# Tuning a minibinder against ATP synthase subunit delta

The target is the F0F1 ATP synthase subunit delta from Verrucomicrobiae: MKISKEARRVARQLMKATVKDGRVDGGVVRKVVARLKEEKPRGYLGMIAAYGRLVRLELEKHHAIVESAVTLADETRSTVEFDLQKKYDGKLTVEYKVNPALIGGMRVRVGSDVWDGSVKGRLERLKERIG

The starting design is a 69-residue minibinder: QSRREIFIDLMEFFEDIAEDLERRRRRLRRRRRRGGGGDEEIEEEIEEAEEMYDDAMEYVLELRPVIFN

In silico complex, binder last:
């Protein structure tokens, strides 16, 4: 879907009204989309799509997904969660998933940040020479 | 309201919009048949509704794995 610059601008304005104390206010999200659906201003589908993507990105900043090839042992899970909560000042929700396609190790995603400890991911990071 | 509940709300809004667009497509197609064809404005409205439906459903499909996976 092509979203106009005007729709993106409106979505950013709505997003500013949605974040309170650094957190997405779900009640505001509900009110915004309900109002757009009721009023149907020109380009409202693009506005809701752009807005929803901004909401998703912001929510992902506060949500960690930990993938592993097998279920993590309790000690490992506790270490991972402690490190994540320390790094993000205890403001994360953490979801654990099993992904057998990982050869070994784990992959952690918070927002756009990805830490890949799998054998495959380590090889890709060395190729990129990022850190 | 939880992260998952917010994403469900967004997906349901797009599903509702897609349903409204499908109803509009059916109404426009009936109008086209009664008009005997050749109404350029009706054809443009049908194409717009089809594109908007596809766009709304694309967003639904983007949200489903976020909610359920």
């Amino acid at each position: 879907m092509k979203i106009s610059k005007e729709a993106r601008r409106v979505a950013r304005q709505l997003m500013k009204a949605t974040v309170k104390d650094g957190r997405v206010d779900g009640g505001v999200v509900r009110k915004v989309v309900a109002r757009l659906k009721e009023e149907k201003p020109r380009g409202y589908l693009g506005m809701i799509a752009a807005y929803g993507r901004l909401v998703r990105l912001e929510l992902e900043k506060h949500h960690a997904i930990v993938e592993s090839a097998v279920t993590l042992a309790d000690e490992t899970r506790s270490t991972v969660e402690f490190d994540l909560q320390k790094k993000y000042d205890g403001k994360l929700t953490v979801e654990y998933k099993v992904n057998p396609a990982l050869i070994g190790g784990m992959r952690v995603r918070v927002g756009s940040d990805v830490w890949d400890g799998s054998v495959k991911g380590r090889l890709e990071r060395l190729k990129e020479r990022i850190g | 309201q939880s992260r998952r509940e917010i994403f469900i709300d967004l997906m349901e809004f797009f599903e509702d919009i897609a349903e409204d667009l499908e109803r509009r497509r059916r109404r426009l197609r009936r109008r086209r048949r009664r008009g005997g064809g050749g109404d350029e404005e009706i054809e443009e409205e049908i194409e717009e509704a089809e594109e908007m439906y596809d766009d709304a459903m694309e967003y639904v499909l983007e949200l489903r794995p976020v909610i359920f996976n």

Nothing here has been tested in a lab: structures and effects on binding are all computed predictions.

The site is mostly helical. The target offers hydrophobic side chains such as V29, V33, L45, I48 and L59, along with positively charged R30, K37 and R56. The binder's first helix covers much of this surface, while its second reaches the target's M1, L45 and A49. Each step makes one substitution in the running best and is compared with it.

## Step 1: F13S

The binder's F13, in the first helix, rests against the target's V33 and K37. With serine in its place, the modelled interaction gets stronger, and the variant becomes the running best.

S13 keeps contact with K37 alone. Elsewhere, the binder's I17, Y59 and V66 pick up the target's K37, M1 and R56 respectively, while its D16 stops packing against K37. Removing the bulky ring may let both helices settle more comfortably.

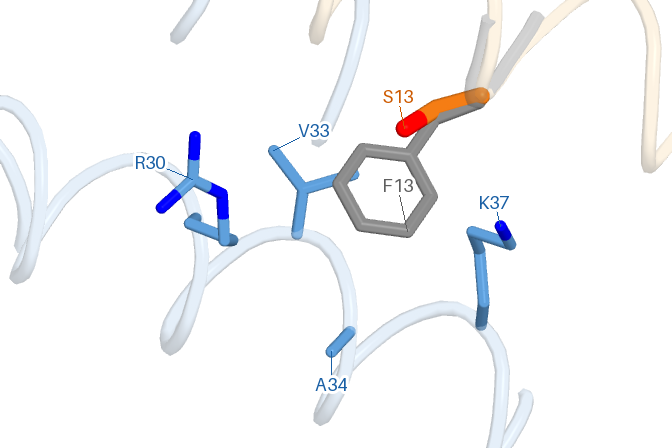
F13S beside the target's V33 and K37, with the old side chain in gray, the new one in orange and target residues in blue. These views use one predicted model apiece and draw its polar contacts as dashes; the discussion ignores those that don't recur across predictions.

## Step 2: E51Q

E51, in the binder's second helix, has no lasting contact with the target. Its neutral counterpart, glutamine, is favored by the calculation and is carried forward.

Q51 makes no steady contact either, so the contacts don't explain the gain.

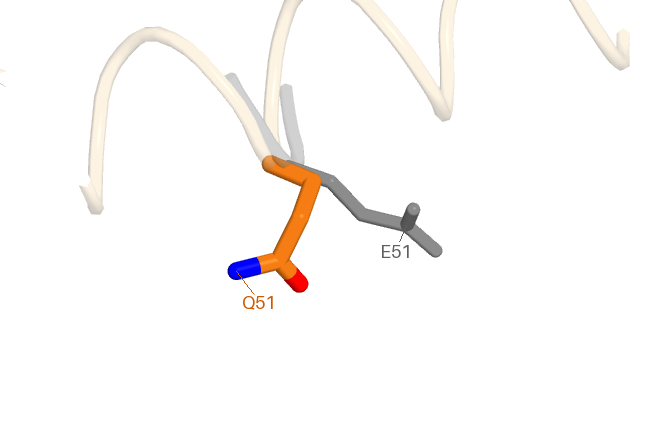
E51Q, with no target residue near enough to show.

## Step 3: E62R

This substitution reverses the charge of E62, a second-helix residue that grazes the target's R56. The modelled interaction gets weaker, so E62 stays.

R62 finds no steady partner. A positive charge probably suits this arginine-bearing part of the target less well.

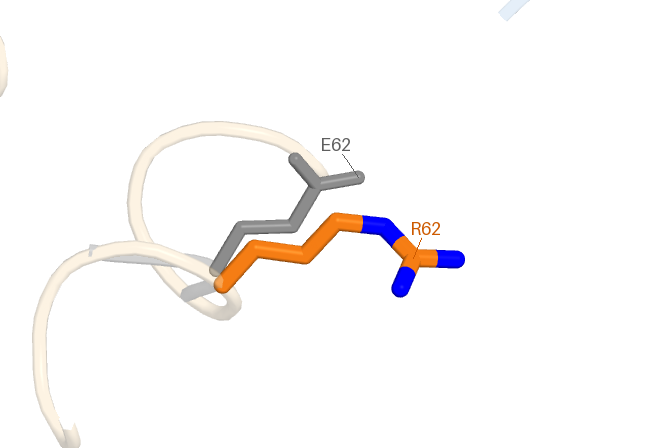
E62R, with no target residue within drawing distance.

## Step 4: S13Y

Tyrosine replaces the binder's S13, which now only brushes the target's V33 and K37. The variant is expected to be a far weaker binder and is dropped.

The model cannot place it on the target with confidence. Tyrosine brings back a ring much like the original phenylalanine, which suggests crowding.

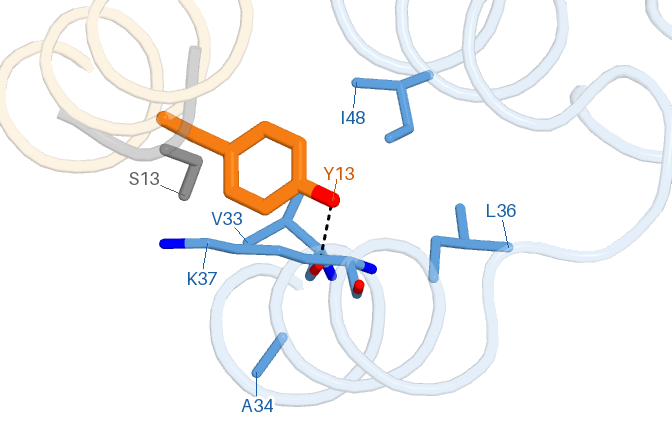
S13Y among the target's V33, K37 and I48.

## Step 5: R3E

R3, early in the binder's first helix, lies against the target's L59 and H63. Glutamate here is strongly disfavored by the calculation, and R3 is kept.

E3 touches the same residues and even adds a hydrogen bond to H63, so the contacts don't account for the loss. An extra hydrogen bond is no guarantee of a better design.

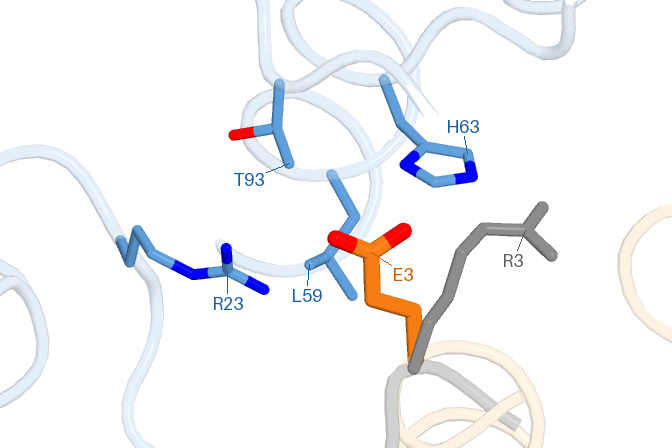
R3E near the target's L59 and H63.

## Step 6: D55N

Asparagine takes the place of D55, which leans on the target's M1 from the second helix. The modelled interaction gets much weaker, leaving the running best unchanged.

No reliable bound arrangement emerges. The two side chains are similar in shape, so the lost negative charge is the likeliest cause.

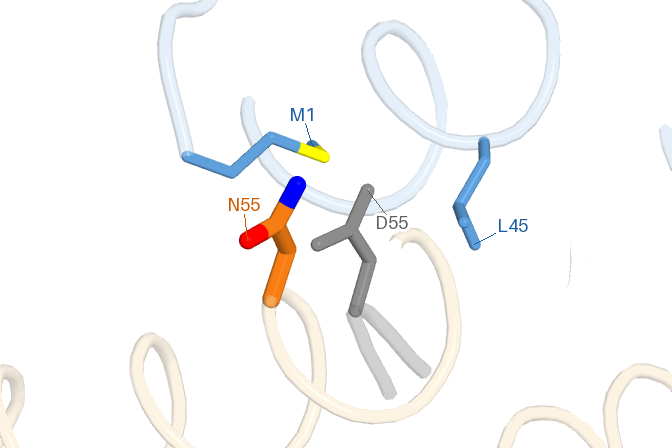
D55N overlaid on the earlier design's pose, with the target's M1 and L45.

## Step 7: E62V

The binder's E62, at the fringe of the target's R56, becomes valine. A far weaker binder is expected, and glutamate stays.

V62 still skims R56. Both valine and arginine remove a negative charge, which may matter even without close contact. Valine is also a poorer helix former than glutamate.

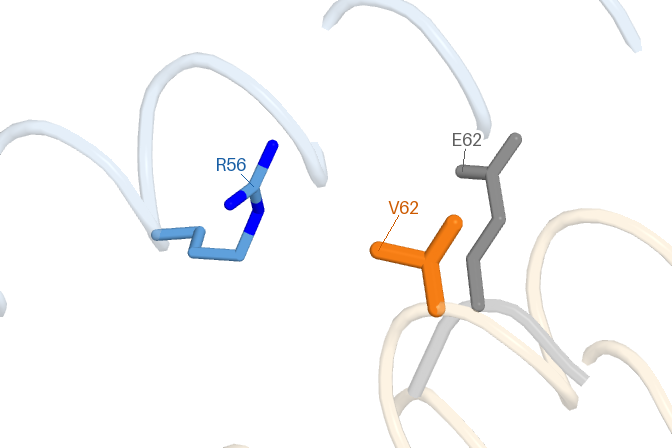
E62V next to the target's R56.

## Step 8: E58D

E58, in the second helix, makes glancing contact with the target's M1. Shortening it to aspartate leaves the modelled interaction about the same, and the running best keeps E58.

D58 has no persistent contact, suggesting that the touch on M1 contributes little.

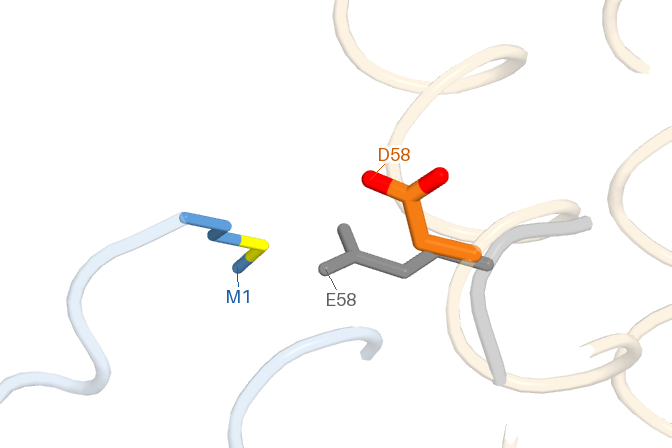
E58D and the target's M1.

## Step 9: L10F

The binder's L10, in the first helix, sits against the target's V29 and G52. The calculation heavily disfavors phenylalanine here, so leucine remains.

The variant's position on the target is uncertain. Glycine has no side chain, and the hollow it leaves on the target helix may fit leucine but not a larger, rigid ring.

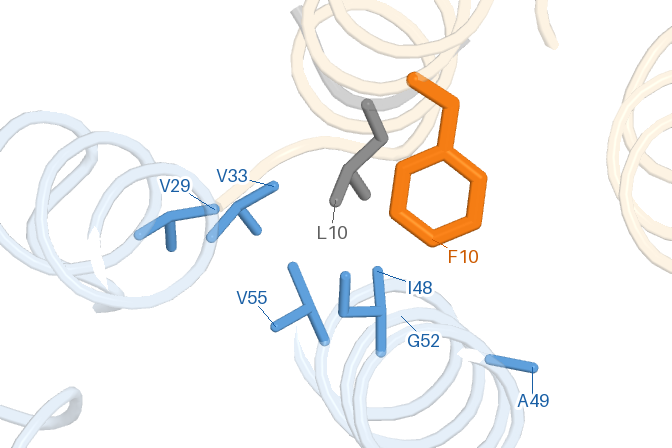
L10F overlaid on the earlier design's pose, among the target's V29, V33, I48 and G52.

## Step 10: D16Q

Glutamine replaces D16, a first-helix residue that forms a salt bridge with the target's K37. The result is expected to be a weaker binder and is set aside.

Q16 only just reaches K37. A neutral amide cannot form the salt bridge, which probably explains the decline.

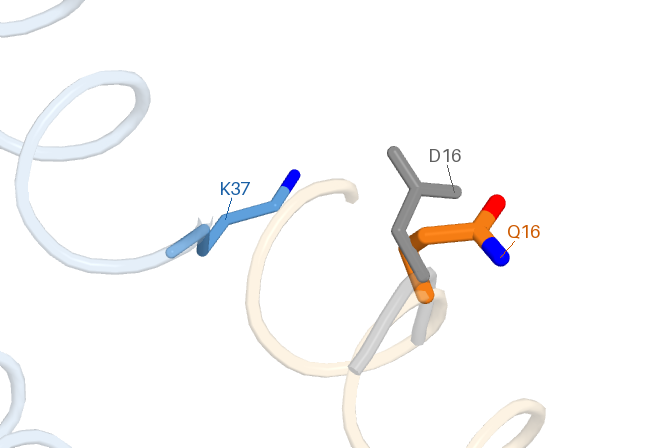
D16Q beside the target's K37.

## Step 11: V66I

V66, late in the second helix, rests on the target's R56. With isoleucine there, predicted binding is essentially unchanged, and V66 is retained.

I66 meets the same arginine, and its extra carbon appears to add nothing useful.

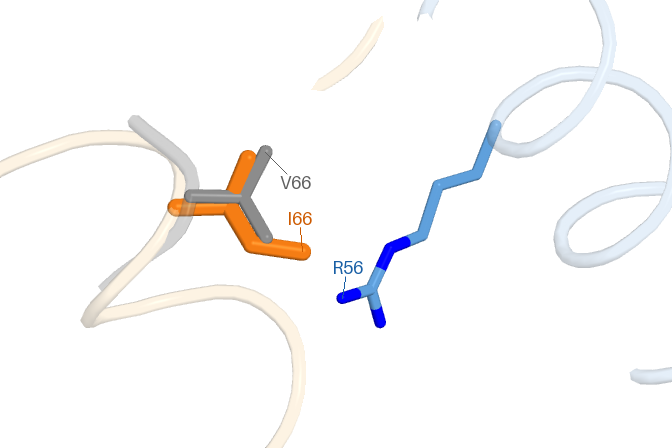
V66I alongside the target's R56.

## Step 12: L10P

Proline replaces the binder's L10, the residue lying on the target's V29 and G52. The modelled interaction becomes far weaker, and the substitution is discarded.

The model finds no convincing way to seat this variant. Proline lacks the backbone NH that a helix uses for hydrogen bonding, so it likely distorts the first helix as well as giving up leucine's fit.

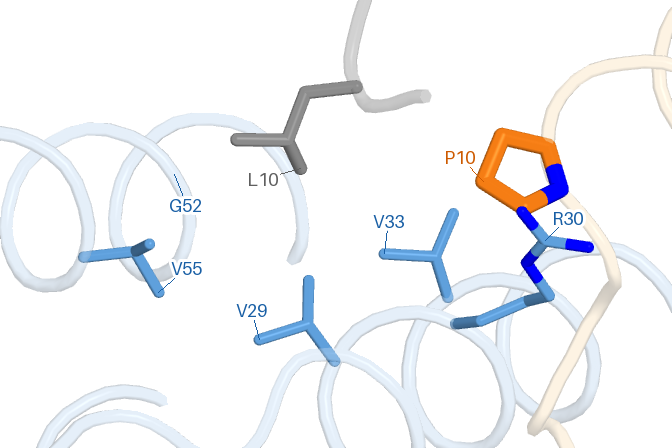
L10P overlaid on the earlier design's pose, near the target's V29, V33 and G52.

## Step 13: S13K

The binder's S13, in light contact with the target's V33 and K37, changes to lysine. This is sharply disfavored by the calculation and is not carried forward.

There is no dependable bound structure to inspect. Lysine may be too large, as the rings seem to be, and it would put a positive charge near the target's R30 and K37.

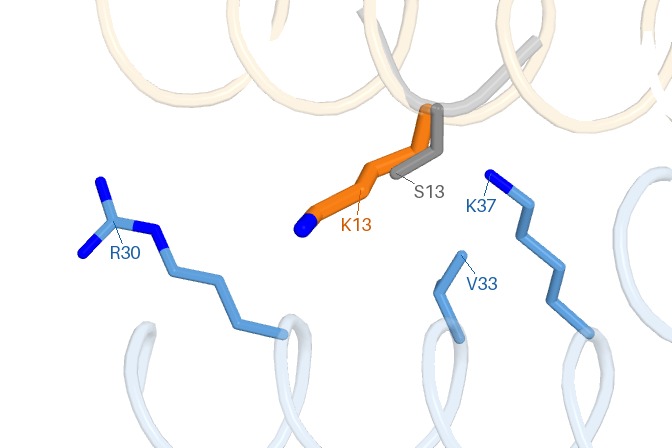
S13K with the target's R30, V33 and K37.

## Step 14: I17W

I17, in the first helix, nestles among the target's K37, Y44 and L45. Swapping it for tryptophan makes the modelled interaction much weaker, so I17 stays.

How the variant would sit is unclear. The double ring is probably too big for a space that isoleucine already fills.

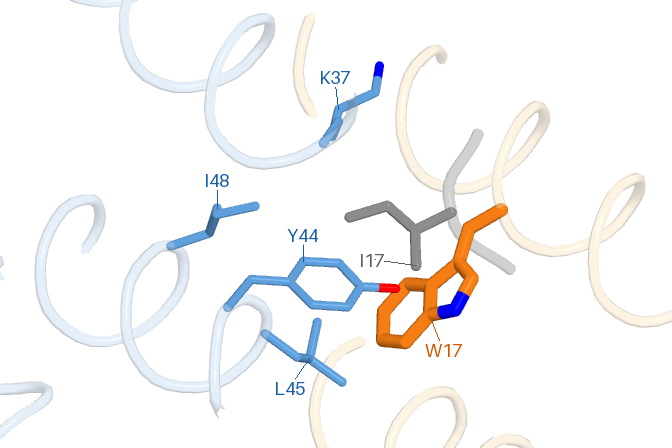
I17W overlaid on the earlier design's pose, with the target's K37, Y44, L45 and I48.

## Step 15: S13T

Threonine replaces the binder's S13, which just skims the target's V33 and K37. The variant is expected to be a stronger binder and becomes the running best.

T13 packs against V33, K37 and I48, and the binder's D20 gains a salt bridge with the target's K40. The added methyl group seems to fill space that serine leaves empty, without the bulk of phenylalanine, tyrosine or lysine.

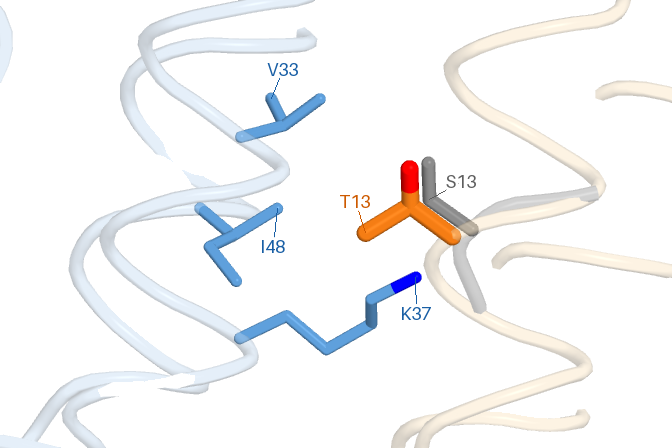
S13T among the target's V33, K37 and I48.

## Step 16: V66T

The binder's V66, now only brushing the target's R56, becomes threonine. The calculation strongly disfavors the change, and valine is kept.

The variant cannot be placed reliably. Threonine matches valine's shape but trades a methyl for a hydroxyl. Since isoleucine is tolerated, the position may need a nonpolar side chain, though so light a contact hardly explains the size of the loss.

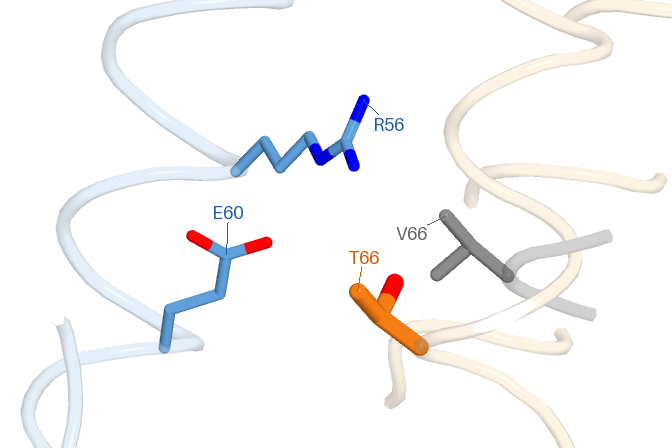
V66T overlaid on the earlier design's pose, near the target's R56 and E60.

## The final design

The best design overall carries F13T (by way of serine) and E51Q: QSRREIFIDLMETFEDIAEDLERRRRRLRRRRRRGGGGDEEIEEEIEEAEQMYDDAMEYVLELRPVIFN

It is expected to be a far stronger binder than the starting design, and its interface is predicted with confidence.

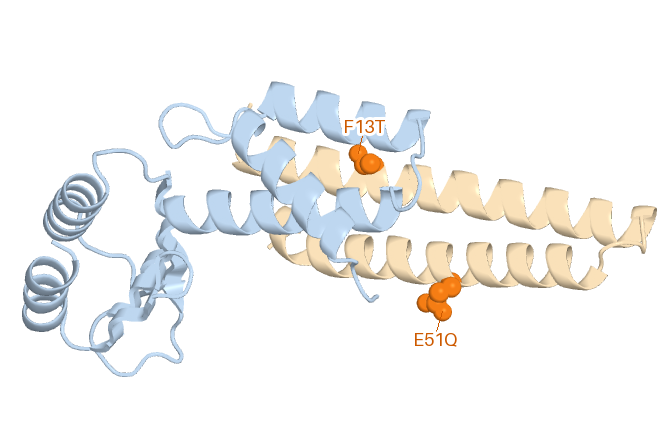
The final complex, with the target in pale blue, the binder in pale orange and the side chains that differ from the start as orange spheres.

## What this target wants from a binder

The predictions favor a first helix with a hydrophobic face, formed by I6, F7, L10, F14 and I17. Of these, only L10 and I17 are varied, and both do best with their original aliphatic side chains. Position 13, facing the target's V33, K37 and I48, calls for something small, with threonine the best of those tried.

Around that face, the favored design pairs acidic residues with the target's positive charges. The binder's D9, D16, D20 and E62 form salt bridges with the target's R30, K37, K40 and R53 respectively. The binder's M52 and Y59 add packing from the second helix. The calculation also prefers arginine at binder position 3, glutamine at 51, aspartate at 55, and valine or isoleucine at 66.

The predictions argue against large rings at positions 10, 13 and 17, proline at 10, lysine at 13, glutamate at 3, threonine at 66, and giving up the negative charge at 16, 55 or 62.